Engineer: What surface does this nanobody cover on its target, the ATP-binding protein of a bacterial branched-chain amino acid ABC transporter?

The target sequence is: MLEVQGLTAGYGKITALTGVDLEVEEGELVAIIGANGAGKTTLLSAIAGLRPVQGGTICFRGRRIERLPSWSRVRLGLALVPEGGRVFPDLSVEKNLRLGAFTVREPKPHLELVYALFPVLQERRRQRAGTLSGGERQMLAIGRALMAGPQLLLVDEVSMGLMPKLVPEVLGTFRRLRDERRMSVLLAEQNAREALAVVDRGYVLKNGQVALSGAAAELRANEEVKRAYLGA

The starting nanobody is: EVQLVESGGGLVQPGGSLTLSCAASGFTFKSYIMAWYRQAPGKKRELVAGVNGDGDTIYMDSVKGRFTISRDNAKNSVYLQMNSLRAEDTAVYYCAAFRHPFAPDSPYYWGQGTLVTVSS

Predicted structure:
């Protein structure tokens, strides 16, 4: 599904990632955990085409994609849920969703899926996105990515800014998509406890490098991970 | 250095037409989604229309059927043909460039804007 080899990327003269290797298999739910500033957003942005690659390769579904424009990657089945629930605040919910289908000829089945997953978006489909609650904006950002009909969903810290009681529900949606639609998901989260409860395996990103990887159960049991990321 | 330079704004009567142009330089034009935004007095800047490098387009409902966005990748230019203009179309129109449809509230580059006035 996704294979990242030796990925080096940054901003201007600053190198934020130095030789990152990771993979996501078809139908796999994978976490990237690490502190704020570890390079998680840079990694997802490089895969999604928001940031140029300084070195290494990105293979998606058997194709090299690191030099493709963002909409070509979306057409190939790769979508992004950006950090912070970023939406068009002056557009309606429905118009925000339609922007996610920029490359899609028949968006109606995708819209029906989004409304089934998040009924509140259908209820408020004509409402301006800027008037939604933080949780509803996160649901809209997820729905917009799903409008592209992706096979791989990149998720950048979706739990940030959600009420704690909503986090398991939103993360559970990704598990449902994997189980029901065989969607692959790469989930970047600072909240390691919640992320590891949902995913199949994970990567610990530290200072722009993969420090550790393994099955979710192995990472939860790891003493270094417990101390650094799971709290006392 | 990236530059987006709008032109073609002016005064027009209701029901009239106007063509806006935006010349881009300093980046790989065909790798960007190009868009027009507008800002009416006292209002937030809003998306009007967008076009990707393959020519796929999106429009705000209030302009659909009246406005047409197009691009010329050979000239690094994007255009907005505005027909059947109304008083509520009065705004400063901004050219914008961004790389990803899922990060639309933070375009990477902006022009300085061109004023369109539709007088009653």
């Amino acid at each position: 599904m996704l294979e990242v080899q030796g990925l080096t990327a940054g901003y201007g003269k600053i190198t934020a990632l130095t030789g990152v290797d990771l993979e996501v298999e078809e139908g796999e739910l994978v976490a990237i955990i690490g502190a704020n500033g570890a390079g998680k957003t840079t990694l997802l942005s490089a895969i999604a085409g928001l940031r140029p690659v300084q070195g290494g390769t990105i293979c998606f579904r058997g194709r090299r994609i690191e030099r493709l424009p963002s909409w070509s990657r979306v057409r190939l089945g790769l979508a992004l849920v950006p950090e912070g629930g970023r939406v068009f605040p002056d557009l309606s919910v429905e118009k925000n969703l339609r922007l996610g289908a920029f490359t899609v000829r028949e968006p109606k089945p995708h819209l029906e899926l989004v409304y089934a997953l998040f009924p509140v978006l259908q209820e408020r489909r004509r409402q301006r996105a800027g008037t939604l609650s933080g949780g509803e904006r996160q649901m809209l950002a997820i729905g917009r990515a799903l409008m592209a009909g992706p096979q791989l969903l990149l998720v950048d810290e979706v739990s940030m800014g959600l009420m704690p009681k909503l986090v398991p529900e939103v993360l559970g949606t990704f598990r449902r998509l994997r189980d029901e639609r065989r969607m692959s998901v790469l989930l970047a989260e600072q909240n390691a406890r919640e992320a590891l409860a949902v995913v199949d395996r994970g990567y610990v990103l530290k200072n722009g490098q993969v420090a550790l990887s393994g099955a979710a159960a192995e990472l939860r049991a790891n003493e270094e991970v417990k101390r650094a990321y799971l709290g006392a | 250095e990236v530059q987006l330079v709008e032109s073609g704004g002016g005064l027009v009567q209701p029901g009239g037409s106007l063509t806006l142009s935006c010349a881009a330089s300093g980046f790989t034009f065909k790798s960007y989604i190009m868009a027009w935004y507008r800002q009416a007095p006292g209002k937030k800047r809003e998306l009007v229309a967008g076009v990707n490098g393959d020519g796929d387009t999106i429009y705000m409902d209030s302009v659909k059927g009246r406005f047409t966005i197009s691009r010329d990748n050979a000239k690094n230019s994007v255009y907005l043909q505005m027909n059947s203009l109304r008083a509520e179309d009065t705004a400063v129109y901004y050219c914008a460039a961004f790389r990803h449809p899922f990060a639309p509230d933070s375009p990477y580059y902006w022009g300085q804007g061109t004023l369109v006035t539709v007088s009653s």

Analyst: It covers a patch of helices and loops where aromatic and aliphatic side chains lie among arginines. The structures and binding effects here may be plausible, but all are computed, not measured. Numbering is sequential along each chain, without an antibody scheme.

Engineer: Is binding gained or reduced with Tyr32 to Thr plus Asp56 to Asn?

Analyst: Reduced, the predictions say. Tyr32 in CDR1 only grazes the target's Trp71, while Asp56 in CDR2 forms a salt bridge with target Arg75 and rests against target Phe102. Asn lacks the charge for that bridge, a possible cause, but two residues change and the candidate has no reliable pose. The starting design remains the parent sequence.

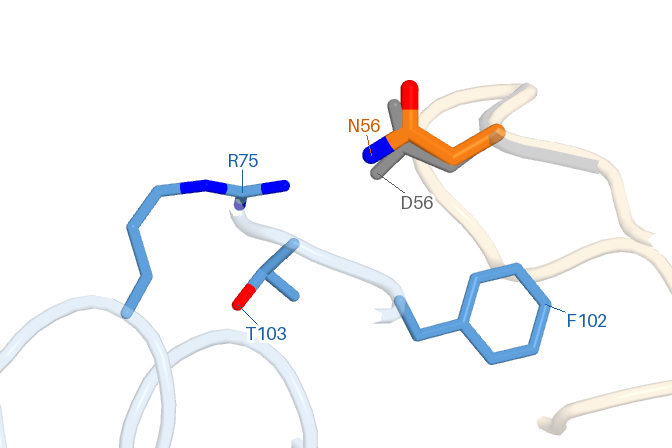
Asp56 to Asn, overlaid on the earlier pose, with the old side chain gray, the new one orange, and target Arg75, Phe102 and Thr103 blue. Here and below, any dashes link polar atoms that lie close in one sampled model; the discussion ignores those that don't recur across predictions.

Engineer: Does Asn52 to Phe with Pro104 to Val improve complementarity at the interface?

Analyst: No, predicted binding worsens. Asn52 in CDR2 lies against the target's Trp71 and Phe102, and Pro104 in CDR3 against its Phe88 and Arg144. Phe adds bulk and Val frees the backbone, but with the candidate's placement uncertain, neither can be singled out.

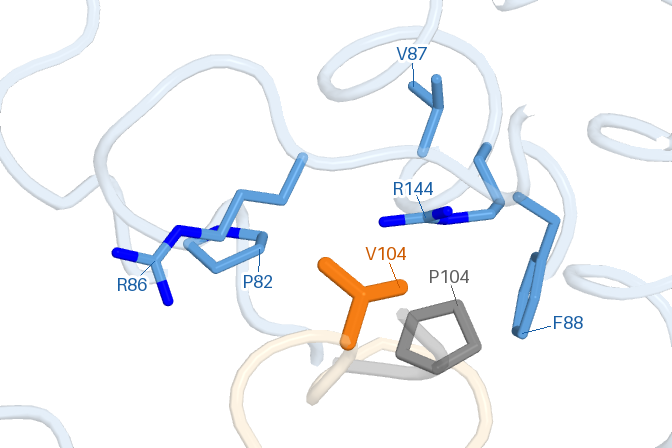
Pro104 to Val, near target Arg86, Phe88 and Arg144.

Engineer: Is the His100 to Asp candidate likely to gain or lose affinity?

Analyst: Likely neither; predicted affinity holds, and the parent sequence stays. His100 in CDR3 contacts the target's Leu50 and Ser70, whereas Asp keeps only Leu50. This side chain's contact with Ser70 seems to matter little.

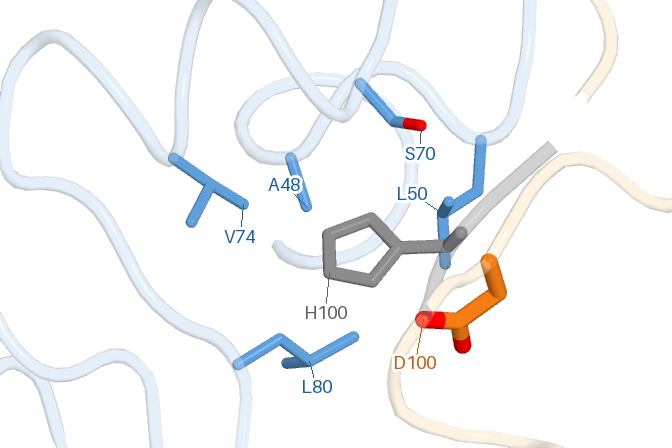
His100 to Asp, near target Ala48, Leu50 and Ser70.

Engineer: Suppose I introduce Gly53 to Met and Pro104 to Tyr. What happens to binding?

Analyst: It is predicted to decrease. Gly53 in CDR2 brushes the target's Trp71, and Pro104 sits on its Phe88 and Arg144. Both replacements are much larger and could crowd or reshape their loops, though there is no dependable structure to confirm it.

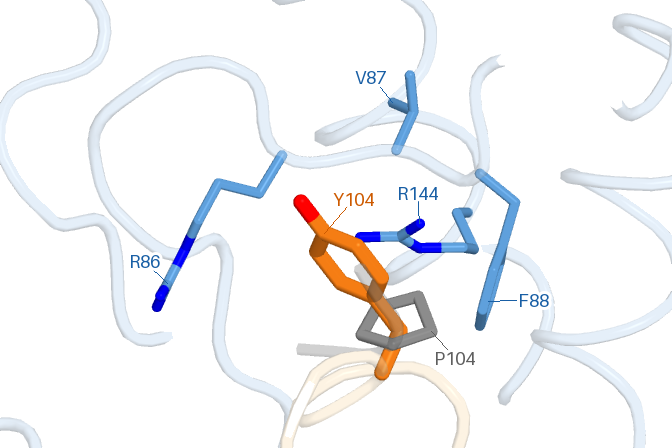
Pro104 to Tyr, near target Arg86, Val87, Phe88 and Arg144.

Engineer: Is binding gained or reduced with Asn52 to Phe and Ala103 to Leu?

Analyst: Reduced in the prediction, with the pose unresolved. Ala103 in CDR3 has no lasting target contact to lose. Phe52 again appears in a weaker candidate, hinting that its ring fits poorly by the target's Trp71 and Phe102.

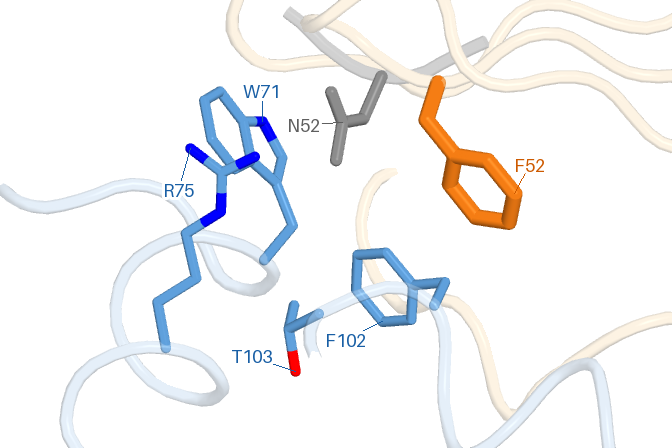
Asn52 to Phe, near target Trp71, Arg75 and Phe102.

Engineer: Does Tyr108 to Asp improve the fit to the target?

Analyst: No, modelled binding is about unchanged, so the mutation is not kept. Tyr108 in CDR3 just reaches the target's Leu50, and Asp makes no persistent contact. The ring appears to contribute little directly.

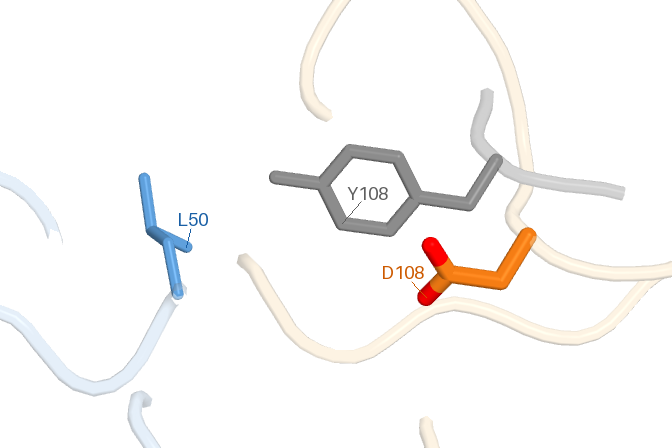
Tyr108 to Asp, with target Leu50.

Engineer: Assess whether Asp56 to Lys is likely to gain or lose affinity.

Analyst: It is expected to lose affinity. The salt bridge to the target's Arg75 needs a negative partner, and Lys would put like charges together. The candidate cannot be placed reliably, but this single mutation, along with the earlier pair containing Asn56, suggests the acid matters.

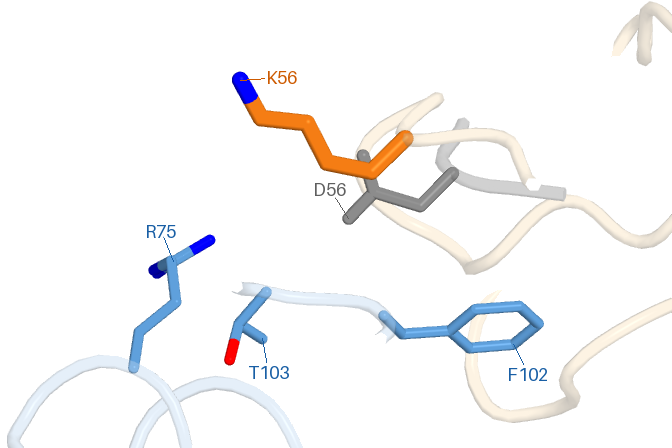
Asp56 to Lys, near target Arg75, Phe102 and Thr103.

Engineer: What happens to binding if I introduce Gly53 to Asp?

Analyst: Computed binding decreases, and no clear pose emerges. Losing glycine's faint contact with target Trp71 hardly explains that. Since the candidate with Met here also falls behind, the loop may need glycine's small size or backbone freedom.

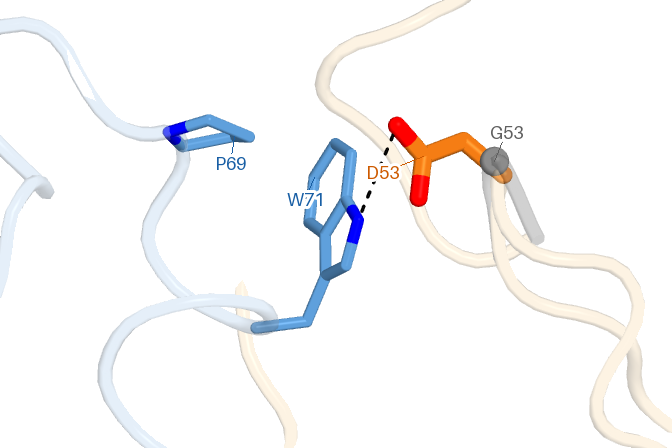
Gly53 to Asp, near target Pro69 and Trp71.

Engineer: Is binding gained or reduced with Asn52 to Phe plus Asp105 to Thr?

Analyst: Reduced, as modelled. Asp105 in CDR3 lies against the target's Arg86, so Thr removes a negative charge from a positive neighborhood. But Phe52 could equally be responsible, and the new contacts are too uncertain to decide.

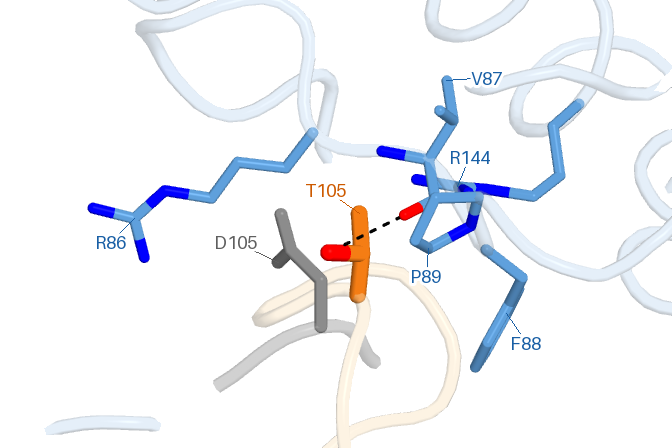
Asp105 to Thr, near target Arg86, Phe88 and Arg144.

Engineer: Does Ser31 to Asp improve complementarity?

Analyst: No, predicted binding is about the same, though the candidate's pose is doubtful. Ser31 in CDR1 only skims the target's Pro69 and Trp71, so there may be little to lose. The parent sequence is still the starting design.

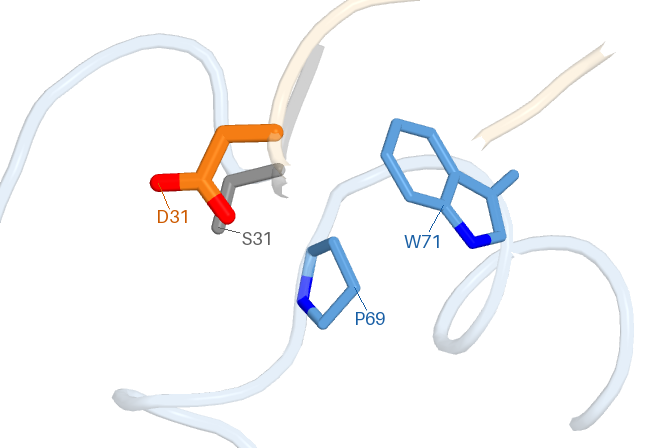
Ser31 to Asp, near target Pro69 and Trp71.

Engineer: Is a candidate with the binder's Phe102 to Leu and Tyr108 to Phe likely to gain or lose affinity?

Analyst: Likely to gain, by the predictions, and it becomes the parent sequence. In CDR3, the binder's Phe102 nestles among the target's Val74, Ala79, Gly100, Arg144 and Ala145. Leu retains Ala79, Gly100, Ala145 and the backbone hydrogen bond to Arg144, while Phe108 loses tyrosine's slight touch on target Leu50. Leu may fit this largely nonpolar site more easily, but the contacts don't explain the gain or assign it to either mutation.

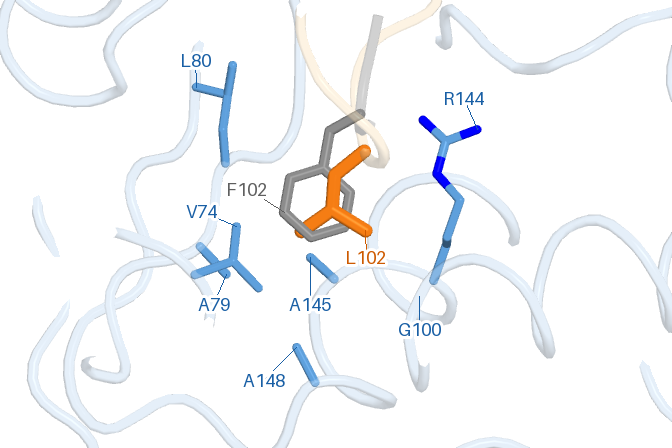
Binder Phe102 to Leu, among target Val74, Ala79, Gly100, Arg144 and Ala145.

Engineer: Suppose I add Ala103 to Leu and Pro104 to Ile. What happens to binding?

Analyst: Predicted binding increases, and both carry forward. Ala103 scarcely reaches the target's Pro82 and Arg144, whereas Leu settles against its Leu50 and Pro82. Ile104 keeps proline's contact with target Phe88 and adds target Phe102. Together they plausibly bury more hydrophobic surface. Leu103, Val104 and Tyr104 all occur in weaker candidates, but with other partners and another parent sequence, so context may matter.

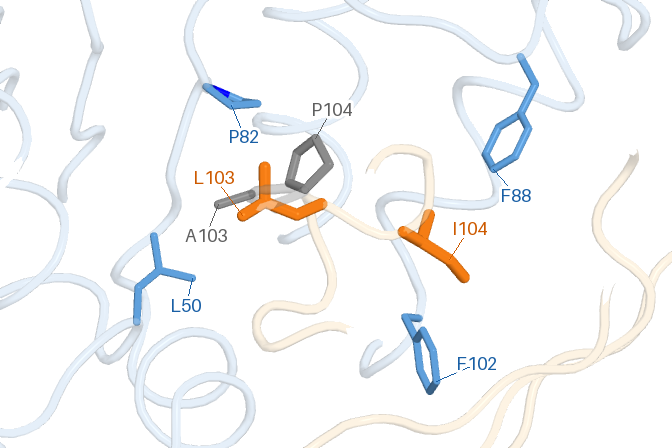
Ala103 to Leu and Pro104 to Ile, with the old binder overlaid on the new pose, near target Leu50, Pro82, Phe88 and Phe102.

Engineer: Is binding gained or reduced with Phe98 to Leu?

Analyst: Gained in the prediction, so Leu98 joins the parent sequence. Neither residue at this CDR3 position stays in touch with the target, so contacts offer no explanation. An effect on loop shape is possible.

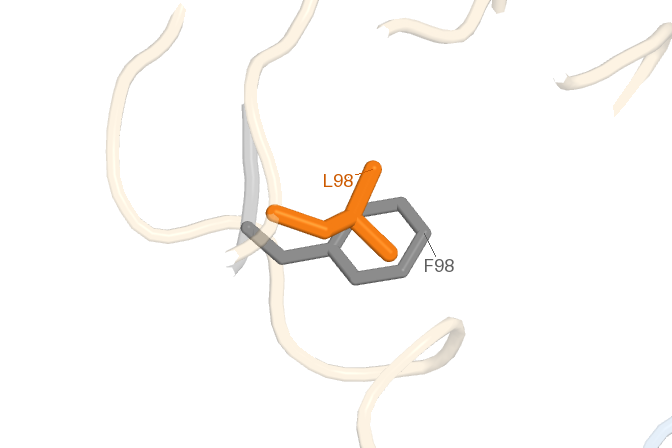
Phe98 to Leu, with no target residue close enough to draw.

Engineer: Does Asn52 to Ile improve complementarity at the interface?

Analyst: Yes, modelled binding improves, and the mutation is kept. In the current parent sequence, Asn52 contacts only the target's Trp71; Ile reaches its Phe102 too. Elsewhere, binder Pro101 gains contact with target Thr103, binder Asp54 loses its hydrogen bond and packing with Trp71, and binder Arg99 loses a hydrogen bond to the target's Leu50 backbone. A branched hydrophobe seems to suit these aromatics enough to offset the losses. Phe may be too bulky, although it never appears alone.

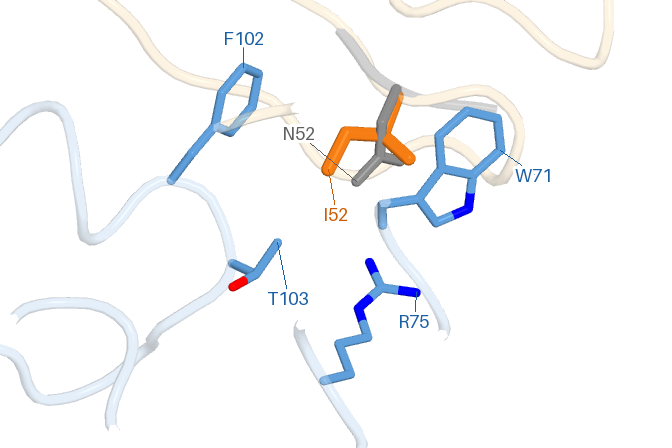
Asn52 to Ile, near target Trp71, Arg75, Phe102 and Thr103.

Engineer: Which design is best overall?

Analyst: The one combining Asn52 to Ile, Phe98 to Leu, Phe102 to Leu, Ala103 to Leu, Pro104 to Ile and Tyr108 to Phe. It is predicted to bind far better than the start, with a confidently modelled interface.

Its sequence is: EVQLVESGGGLVQPGGSLTLSCAASGFTFKSYIMAWYRQAPGKKRELVAGVIGDGDTIYMDSVKGRFTISRDNAKNSVYLQMNSLRAEDTAVYYCAALRHPLLIDSPFYWGQGTLVTVSS

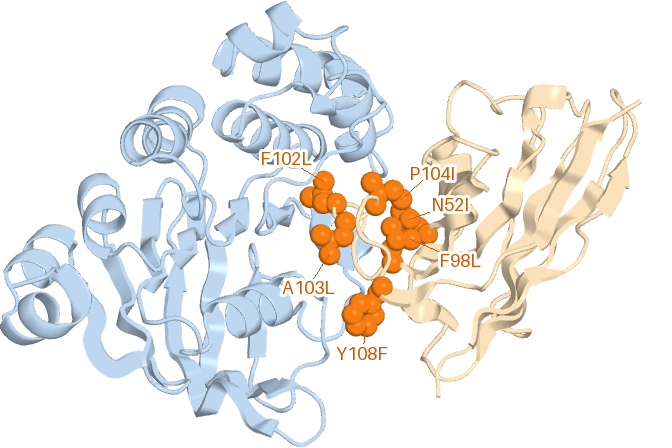
The final complex, with the target pale blue, the binder pale orange, and side chains that differ from the start as orange spheres.

Engineer: So what does this target want from a binder?

Analyst: The predictions favor an aliphatic stretch in CDR3: Pro101 against the target's Trp71 and Val74, Leu102 by its Ala79 and Ala145, Leu103 on its Leu50 and Pro82, and Ile104 on its Phe88, Leu99 and Phe102. The binder's Ile33 and Ile52 cover target Trp71 and Phe102, with Ile58 alongside, and Leu98 seems to help indirectly.

They also favor keeping acids opposite the arginines: binder Asp54 and Asp56 pair with target Arg75, and Asp105 with target Arg144. In the binder, they argue against a positive charge at 56, against replacing Gly53 and, less certainly, against Phe at 52.